The binder covered a largely helical surface of a DinB-like domain-containing protein from Gemmataceae. Two helical stretches and a neighbouring loop formed this site, with hydrophobic side chains and exposed glycines in the middle and charged residues around the rim. The binder was a minibinder of 86 residues that presented its second and third helices to the target. All structures were modelled, and every effect on binding was predicted from those models rather than measured.

Target sequence: MIASRIDAFLTRMQFARMYTLRILETIDPGDWFRVPPAGVTHVAWQVGHLAFAEFRLILERLCGHSPGDSIGFPAEFITWFGRDSIASADAASYPDVATIRAVFDGVHSATLREIRHCSESDLDLPPLSPHPICQTRAEVLDWASAHEMLHAGQIGLLRRQLGAKPIW

Starting binder sequence: RKKKIKKIKDLMDSEMDDLGEEADSGFDKGDLKLIKEAFEEILDEVIDFEPEDEEFFEFHEKQFLKAFLTFIKILKKYLKKKKKKK

In silico complex, binder last:
Amino acid sequence: MIASRIDAFLTRMQFARMYTLRILETIDPGDWFRVPPAGVTHVAWQVGHLAFAEFRLILERLCGHSPGDSIGFPAEFITWFGRDSIASADAASYPDVATIRAVFDGVHSATLREIRHCSESDLDLPPLSPHPICQTRAEVLDWASAHEMLHAGQIGLLRRQLGAKPIW
Amino acid sequence: RKKKIKKIKDLMDSEMDDLGEEADSGFDKGDLKLIKEAFEEILDEVIDFEPEDEEFFEFHEKQFLKAFLTFIKILKKYLKKKKKKK
């Protein structure tokens, strides 16, 4: 079977998510809101930001979804975890870990479902709304998995900075 | 495999050095170091995942490298556009 570009994007998205999940499973949920000394972020922000970014880049920008629709992405995630947001160590200002995780998982499941049905010829079209850098839908999909890899690595650094042993 | 890992690390060093040398990059050296360290964390996970399976390593190494180079490509475009904004 000849792999399509869609299959390659799905592989890269699932590859990145596998590493995020592999690192997350070694982190105590009680540590998700801890900011390390001299740090500016925490695990909860990283996970919420990945849900935000996947929703905005793919479900909204490529598929036409909106916050609060059937996907179940809450509009408040933009405020809490969006590009300009600041990670607060005050856990009470956020939804709990289980809620953040459920949105993170649900957005990813929806993304994989939507992308699987994307037309190969549509990949060279512009996104439904302009991205500041990515000019085609294919470029958005490439960026989405690369963006997750960065944040998976940042979660790994957080785990190390909070005193957990390296996985390896 | 050690030869491949060294080649990947050398490529990562080269790409990060290129970013640091760009005029008005918008990132200080601390930011670039954190980006590099984040990708190094994932490379370490790739190395350790199935240490005895060379085909598994080769596939994951290719996916890792694709992600890193894609990230660098987009970041370079962002810095170039930011430079033109002013």
């Amino acid at each position: 079977m000849i792999a399509s570009r869609i299959d390659a994007f799905l592989t890269r998205m699932q590859f990145a998510r596998m590493y995020t999940l592999r690192i997350l499973e070694t982190i105590d949920p009680g540590d998700w809101f801890r900011v390390p000394p001299a740090g500016v972020t925490h695990v909860a922000w990283q996970v919420g930001h990945l849900a935000f970014a996947e929703f905005r880049l793919i479900l909204e920008r490529l598929c036409g979804h909106s916050p609060g629709d059937s996907i179940g992405f809450p509009a408040e995630f933009i405020t809490w975890f969006g590009r300009d947001s600041i990670a607060s160590a005050d856990a009470a200002s956020y939804p709990d870990v289980a809620t953040i995780r459920a949105v993170f998982d649900g957005v990813h499941s929806a993304t994989l479902r939507e992308i699987r049905h994307c037309s190969e010829s549509d990949l060279d079209l512009p996104p439904l709304s302009p991205h500041p850098i990515c000019q085609t839908r294919a470029e958005v999909l490439d960026w989405a998995s690369a963006h997750e890899m960065l944040h998976a690595g940042q979660i790994g650094l957080l785990r190390r900075q909070l005193g957990a042993k390296p996985i390896w | 495999r050690k030869k491949k890992i060294k080649k990947i690390k050398d490529l990562m060093d080269s790409e990060m050095d290129d970013l640091g040398e760009e005029a008005d990059s918008g990132f200080d050296k601390g930011d670039l170091k954190l980006i590099k360290e984040a990708f190094e964390e994932i490379l370490d996970e790739v190395i350790d995942f199935e240490p005895e399976d060379e085909e598994f390593f080769e596939f994951h190494e290719k996916q890792f490298l694709k992600a890193f180079l894609t990230f660098i490509k987009i970041l370079k475009k962002y810095l170039k556009k930011k430079k033109k904004k002013k």

Each step mutated the current lead, initially the starting binder, and was compared with it. The first step changed E to Y at position 41, K to Y at position 77 and K to W at position 81. Binder E41 had lain against target G156 and L157 and formed a salt bridge with R160, while K77 paired with target E139 and K81 hydrogen-bonded to the backbone of target P132. The variant came out behind in the prediction. The new rings found nonpolar contacts, but those polar links vanished, and binder E45 left target Y19, R22 and I23 for R160. The lost polar pairing probably outweighed the added packing.

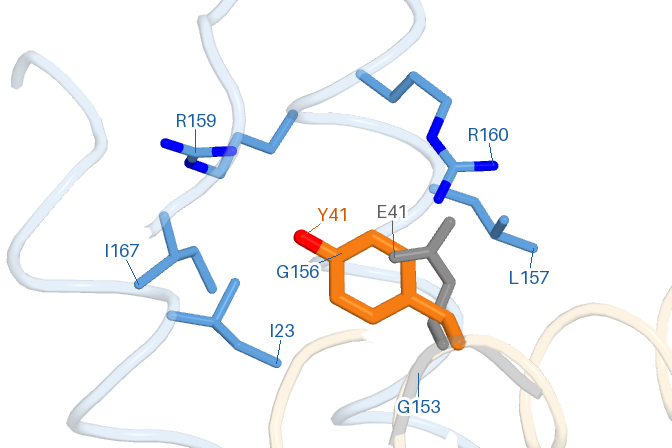
E to Y at position 41 near target I23, G156, L157 and R160, with the old side chain gray, the new one orange and target residues blue. The close-ups each come from a single predicted structure, whose polar contacts are dashed; the description keeps to bonds found in a majority of the models.

The next mutation was A to H at position 38, where the alanine sat against target G153 and Q154. Predicted affinity was far lower, and the model could not place the binder reliably. A helix lying this close to a glycine probably leaves no room for a ring.

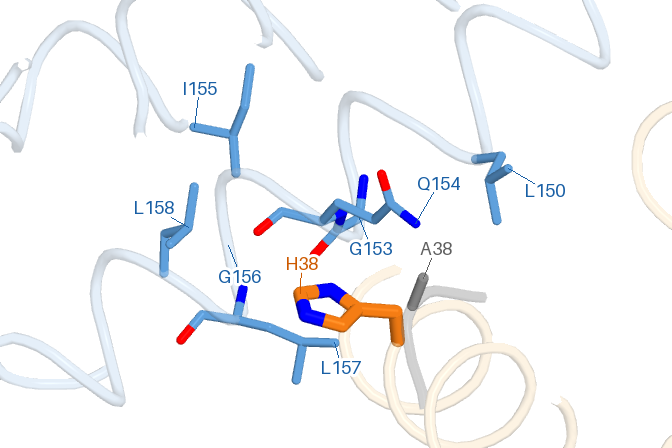
A to H at position 38, overlaid on the earlier design's pose, near target G153, Q154 and L157.

On the third helix, Q to M at position 63 replaced a glutamine that touched target F15. This design was predicted to bind better and became the current lead. Methionine kept that contact and reached target T11 and R12, while binder K73 gained a salt bridge to target D142. A flexible, nonpolar chain seems suited to the F15 ring and the aliphatic parts of its neighbours.

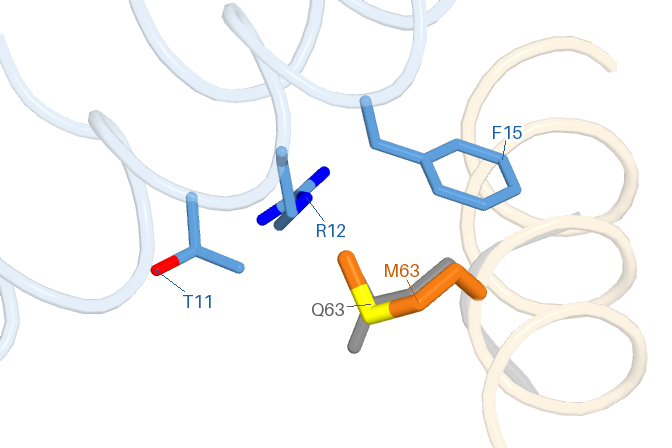
Q to M at position 63, with target T11, R12 and F15.

The following step made H to D at position 60. The histidine had nestled among target F15, M18 and Y19, hydrogen-bonding to the tyrosine. The result was a poorer predicted binder. Aspartate retained only F15, and was probably too short and too charged for this hydrophobic patch.

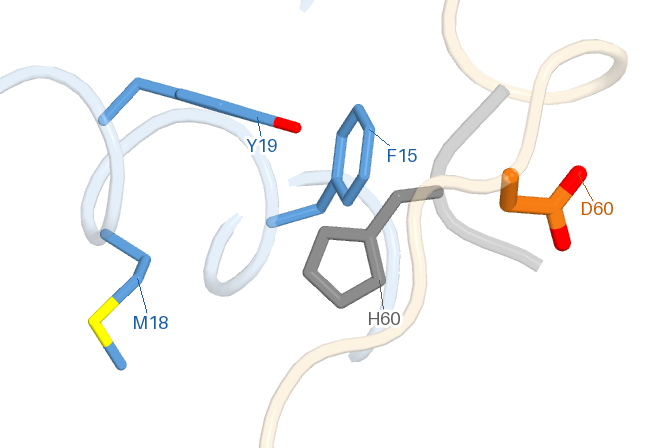
H to D at position 60, with target F15, M18 and Y19.

H to Y at position 60 replaced the same hydrogen-bonded histidine with a larger ring. It was less likely to bind, by the model. Tyrosine also kept only F15, and binder F49 lost its hold on target M18 and Y19. Together, these substitutions suggested that both the size of histidine and its bond to Y19 mattered.

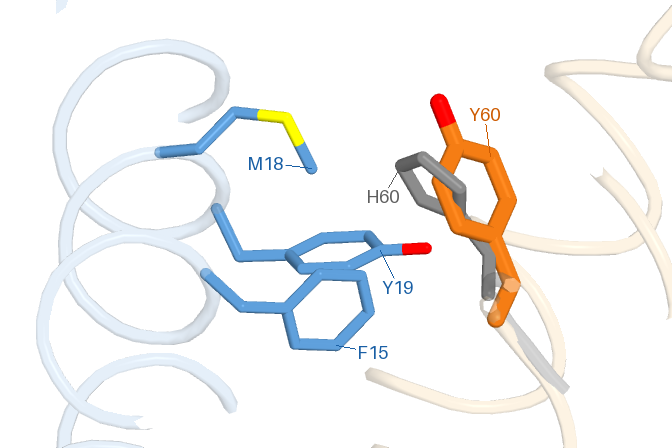
H to Y at position 60, beside target F15, M18 and Y19.

One step combined K to D at position 66, I to F at position 74 and K to R at position 77. Binder K66 had sat near the like charge of target R12, I74 against target W143, and K77 against target I133 and E139. Predicted affinity was essentially unchanged, so the lead stood. F74 spread across target I133, C134, E139, D142 and W143, and R77 bonded to the I133 backbone. However, D66 made no lasting contact and the K73 salt bridge disappeared, so gains and losses may have cancelled.

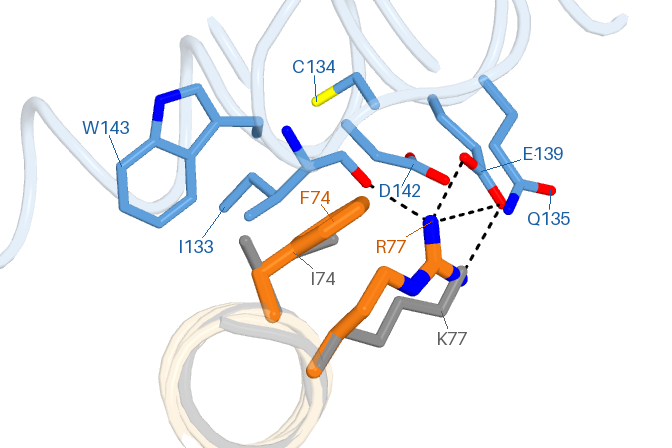
I to F at position 74 and K to R at position 77, with target I133, C134, E139, D142 and W143.

K to R at position 77 was then made alone, replacing the lysine paired with target E139. It came out level in the prediction and was not retained. Arginine preserved the salt bridge and added the bond to the I133 backbone, although binder K73 again lost target D142. Either positive side chain appeared adequate.

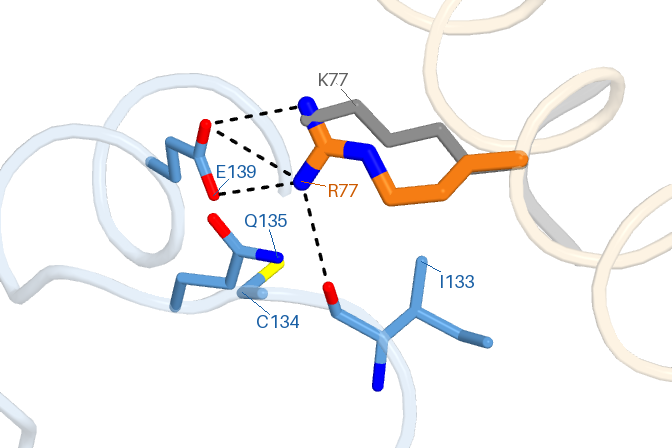
K to R at position 77, near target I133 and E139.

The mutation L to I at position 34 altered a residue that only grazed target L157. The model saw little difference in binding, and the lead was kept. Isoleucine merely brushed target Q154 and L157, consistent with a peripheral position.

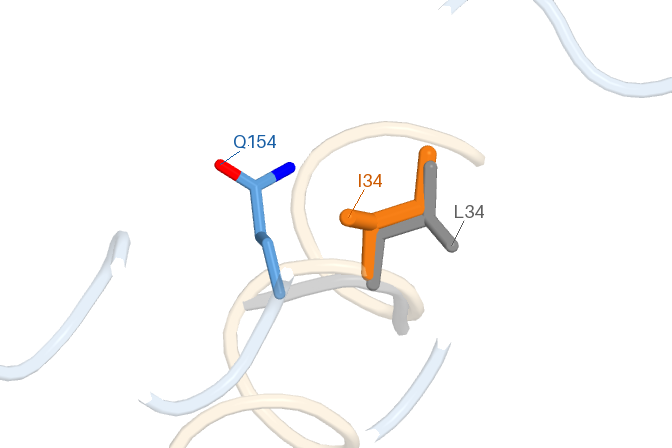
L to I at position 34, with target Q154.

Next came E to R at position 37, E to W at position 41 and F to H at position 64. In the lead, E37 touched target L157, E41 paired with target R159 and R160, and F64 skimmed target F15. The variant was far less likely to bind, by the model, and had no dependable placement. Removing acids near target arginines may have hurt, but the mutations could not be separated here.

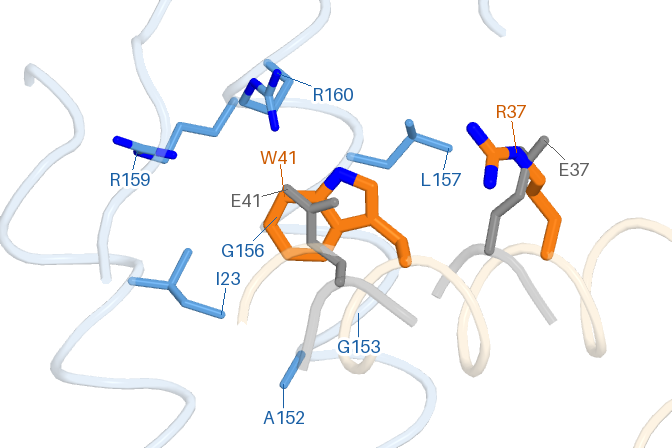
E to W at position 41 and E to R at position 37, near target G156, L157, R159 and R160.

F to H at position 64 was also examined by itself, changing only that marginal neighbour of target F15. It was predicted to bind much worse, so this mutation alone could have accounted for the preceding loss. Histidine actually gained contact with target M149, and the contacts did not explain so large a drop. The phenylalanine may have supported the binder's own hydrophobic packing.

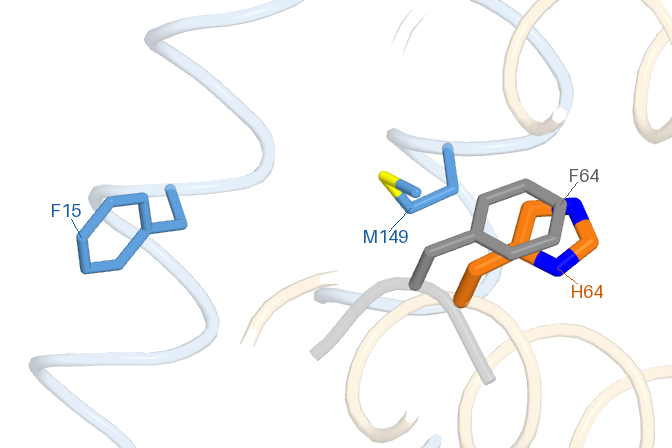
F to H at position 64, with target F15 and M149.

The second helix then received F to V at position 39, E to N at position 41 and E to F at position 45. Binder F39 had covered target M149 and L150, E41 had paired with target R159 and R160, and E45 with target R22 and R159. This design fell far behind in the prediction, with no trustworthy bound arrangement. Shrinking a hydrophobic anchor while removing both acids probably cost too much, though their separate shares were unknown.

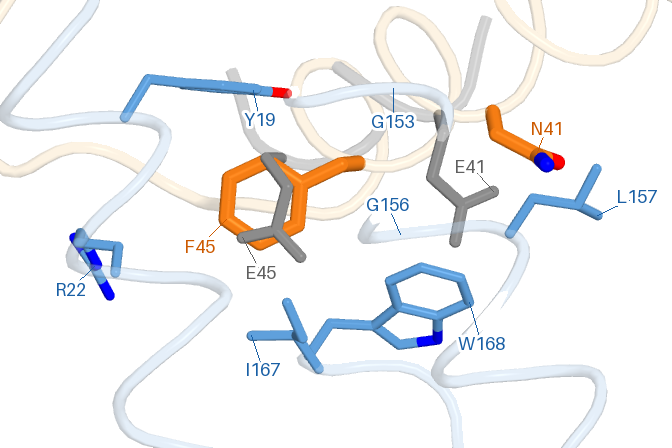
E to F at position 45 and E to N at position 41, near target Y19, R22, G156 and L157.

Another step joined F to L at position 49, M to H at position 63 and I to A at position 74. The loop residue F49 had rested on target M18, Y19 and R22, M63 on target T11, R12 and F15, and I74 on target W143. Predicted affinity was lower. L49 only just reached R22 and H63 lost T11, while A74 still met W143. Reduced hydrophobic coverage was a plausible cause, with no single mutation isolated.

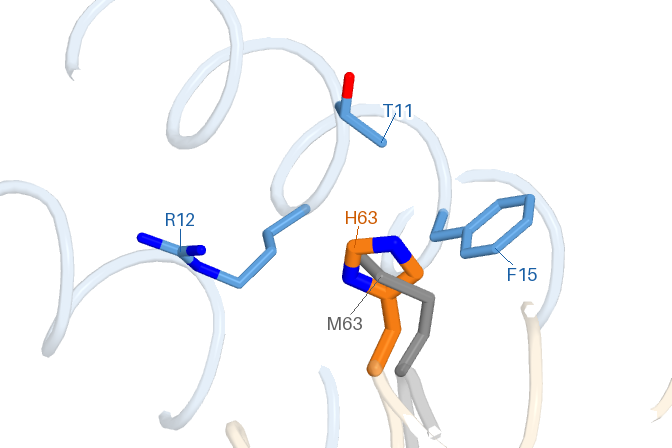
M to H at position 63, with target T11, R12 and F15.

F to Y at position 64 added a hydroxyl to the ring at the edge of target F15. The variant was a much poorer predicted binder, and its position on the target was uncertain. As with histidine, a polar group may have been unwelcome in a tightly packed, nonpolar environment.

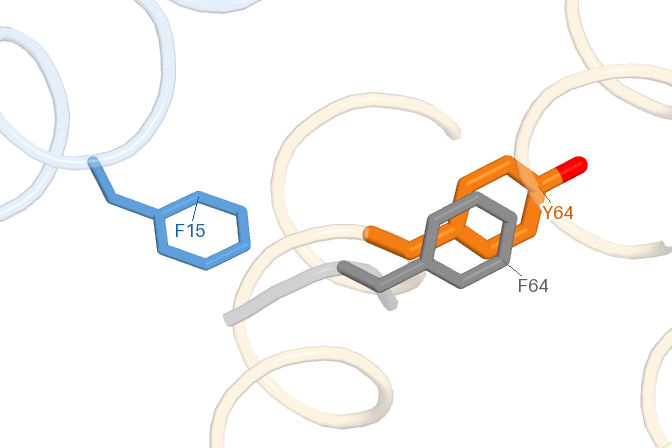
F to Y at position 64, beside target F15.

With I to L at position 42, the residue lying over target M149, A152 and G153 changed shape but not size. It was predicted to bind about as well and was not adopted. Leucine kept M149 and traded the others for target Y19, apparently an even exchange.

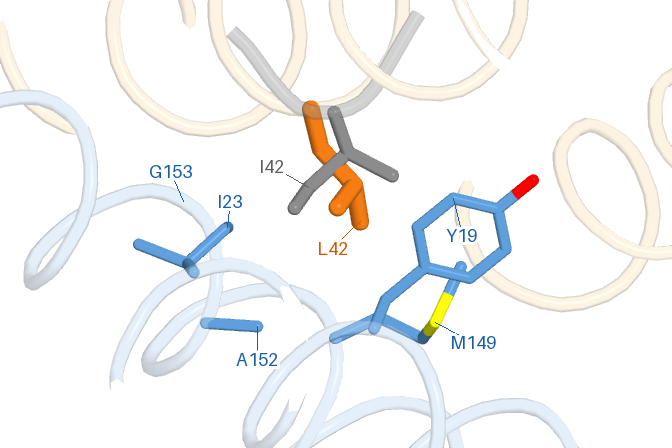
I to L at position 42, with target Y19, M149, A152 and G153.

The following step brought together D to E at position 48, A to H at position 67 and I to F at position 74. Binder D48 had been just within reach of target R22, A67 had touched target M149, and I74 target W143. The design came out ahead in the prediction, and all three mutations entered the current lead. E48 remained marginal. H67 hydrogen-bonded to the backbone of target R12 and met F15, S145 and M149, while F74 again spread from target I133 to W143. The rings probably filled unused space, but neither could be credited alone, and F74 had earlier been part of a neutral combination.

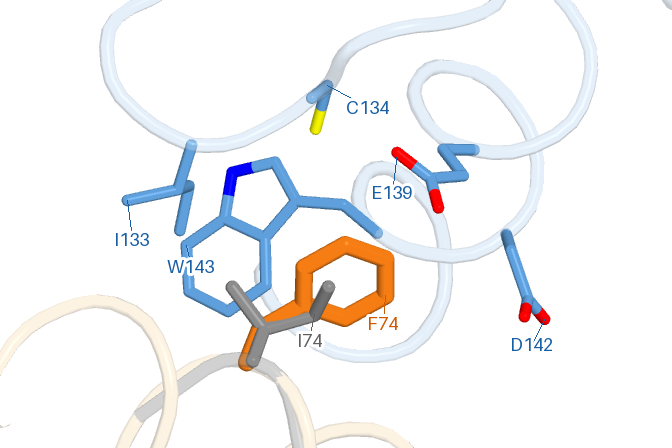
I to F at position 74, with target I133, C134, E139, D142 and W143.

In this lead, E to F at position 41 replaced the glutamate that lay along target G153, G156 and L157 and paired with R160. The model predicted worse binding. Phenylalanine reached target I23 and I167 but could form no salt bridge, and binder E45 again abandoned target Y19, R22 and I23 for R160. This echo of the tyrosine variant suggested that an acid at 41 both satisfied R160 and kept E45 in place.

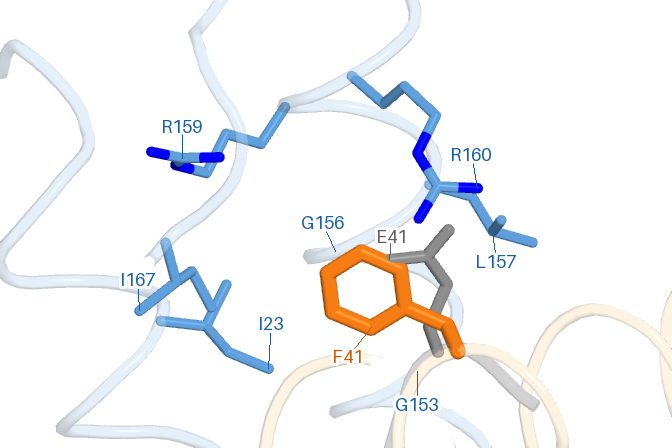
E to F at position 41, near target I23, G156, L157, R160 and I167.

A further step made I to S at position 35, F to L at position 39 and F to L at position 64. Binder I35 had contacted target L150, F39 target M149 and L150, and F64 now M149. Predicted affinity was much lower, and the binder shifted on the target. S35 lost steady contact and L39 scarcely reached L150, although L64 met target F15, Y19 and M149. Uncovering the central hydrophobic patch was a likely cause, possibly compounded by the loss of the ring at 64.

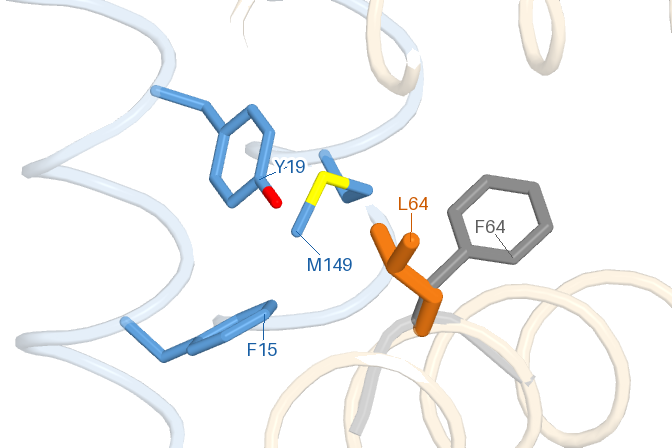
F to L at position 64, with target F15, Y19 and M149.

K to E at position 2, K to R at position 77 and K to I at position 81 were then combined. Binder K2 had no regular target partner, K77 bonded to target E139 and the I133 backbone, and K81 to the backbone of target P132. The variant was about as likely to bind, by the model, and was not kept. E2 stayed out of the interface, R77 preserved the lysine's links, and I81 gave up the hydrogen bond, which therefore seemed dispensable.

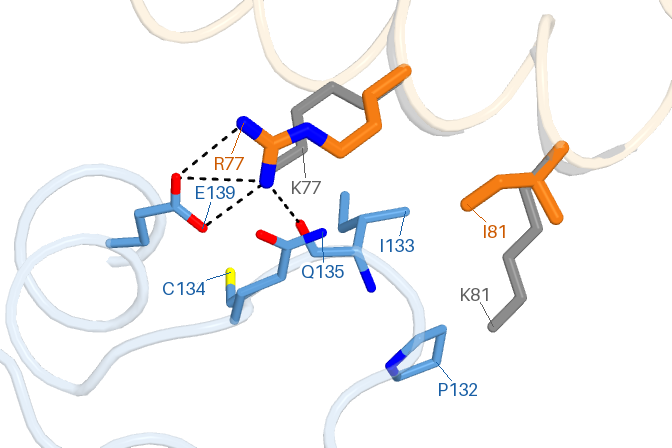
K to R at position 77 and K to I at position 81, near target P132, I133 and E139.

The best design overall thus carried D to E at position 48, Q to M at position 63, A to H at position 67 and I to F at position 74. It was a better predicted binder than the starting sequence, with a confidently modelled interface.

Final binder sequence: RKKKIKKIKDLMDSEMDDLGEEADSGFDKGDLKLIKEAFEEILDEVIEFEPEDEEFFEFHEKMFLKHFLTFIKFLKKYLKKKKKKK

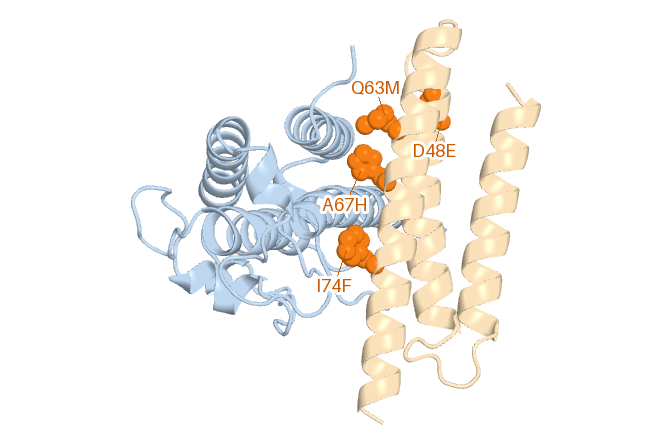
The final complex, with the target pale blue, the binder pale orange and the side chains that differ from the start as orange spheres.

For this target, the predictions favored a hydrophobic centre, with binder I35, F39, I42 and F71 covering the area around target M149 and L150, and a small residue at 38 facing target G153. Near target F15, M18 and Y19, they favored methionine at 63 and a hydrogen-bonding histidine at 60, with F49 alongside. H67 and F74 extended the interface, though their benefit was seen only in combination. At the rim, the preferred designs kept acids at 41 and 45 for target R22, R159 and R160, and lysine or arginine at 77 for target E139. The predictions argued against bulk at 38, aromatic rings at 41, smaller residues across the hydrophobic centre, and polar replacements for binder F64, which mattered far more than its light contact with the target suggested.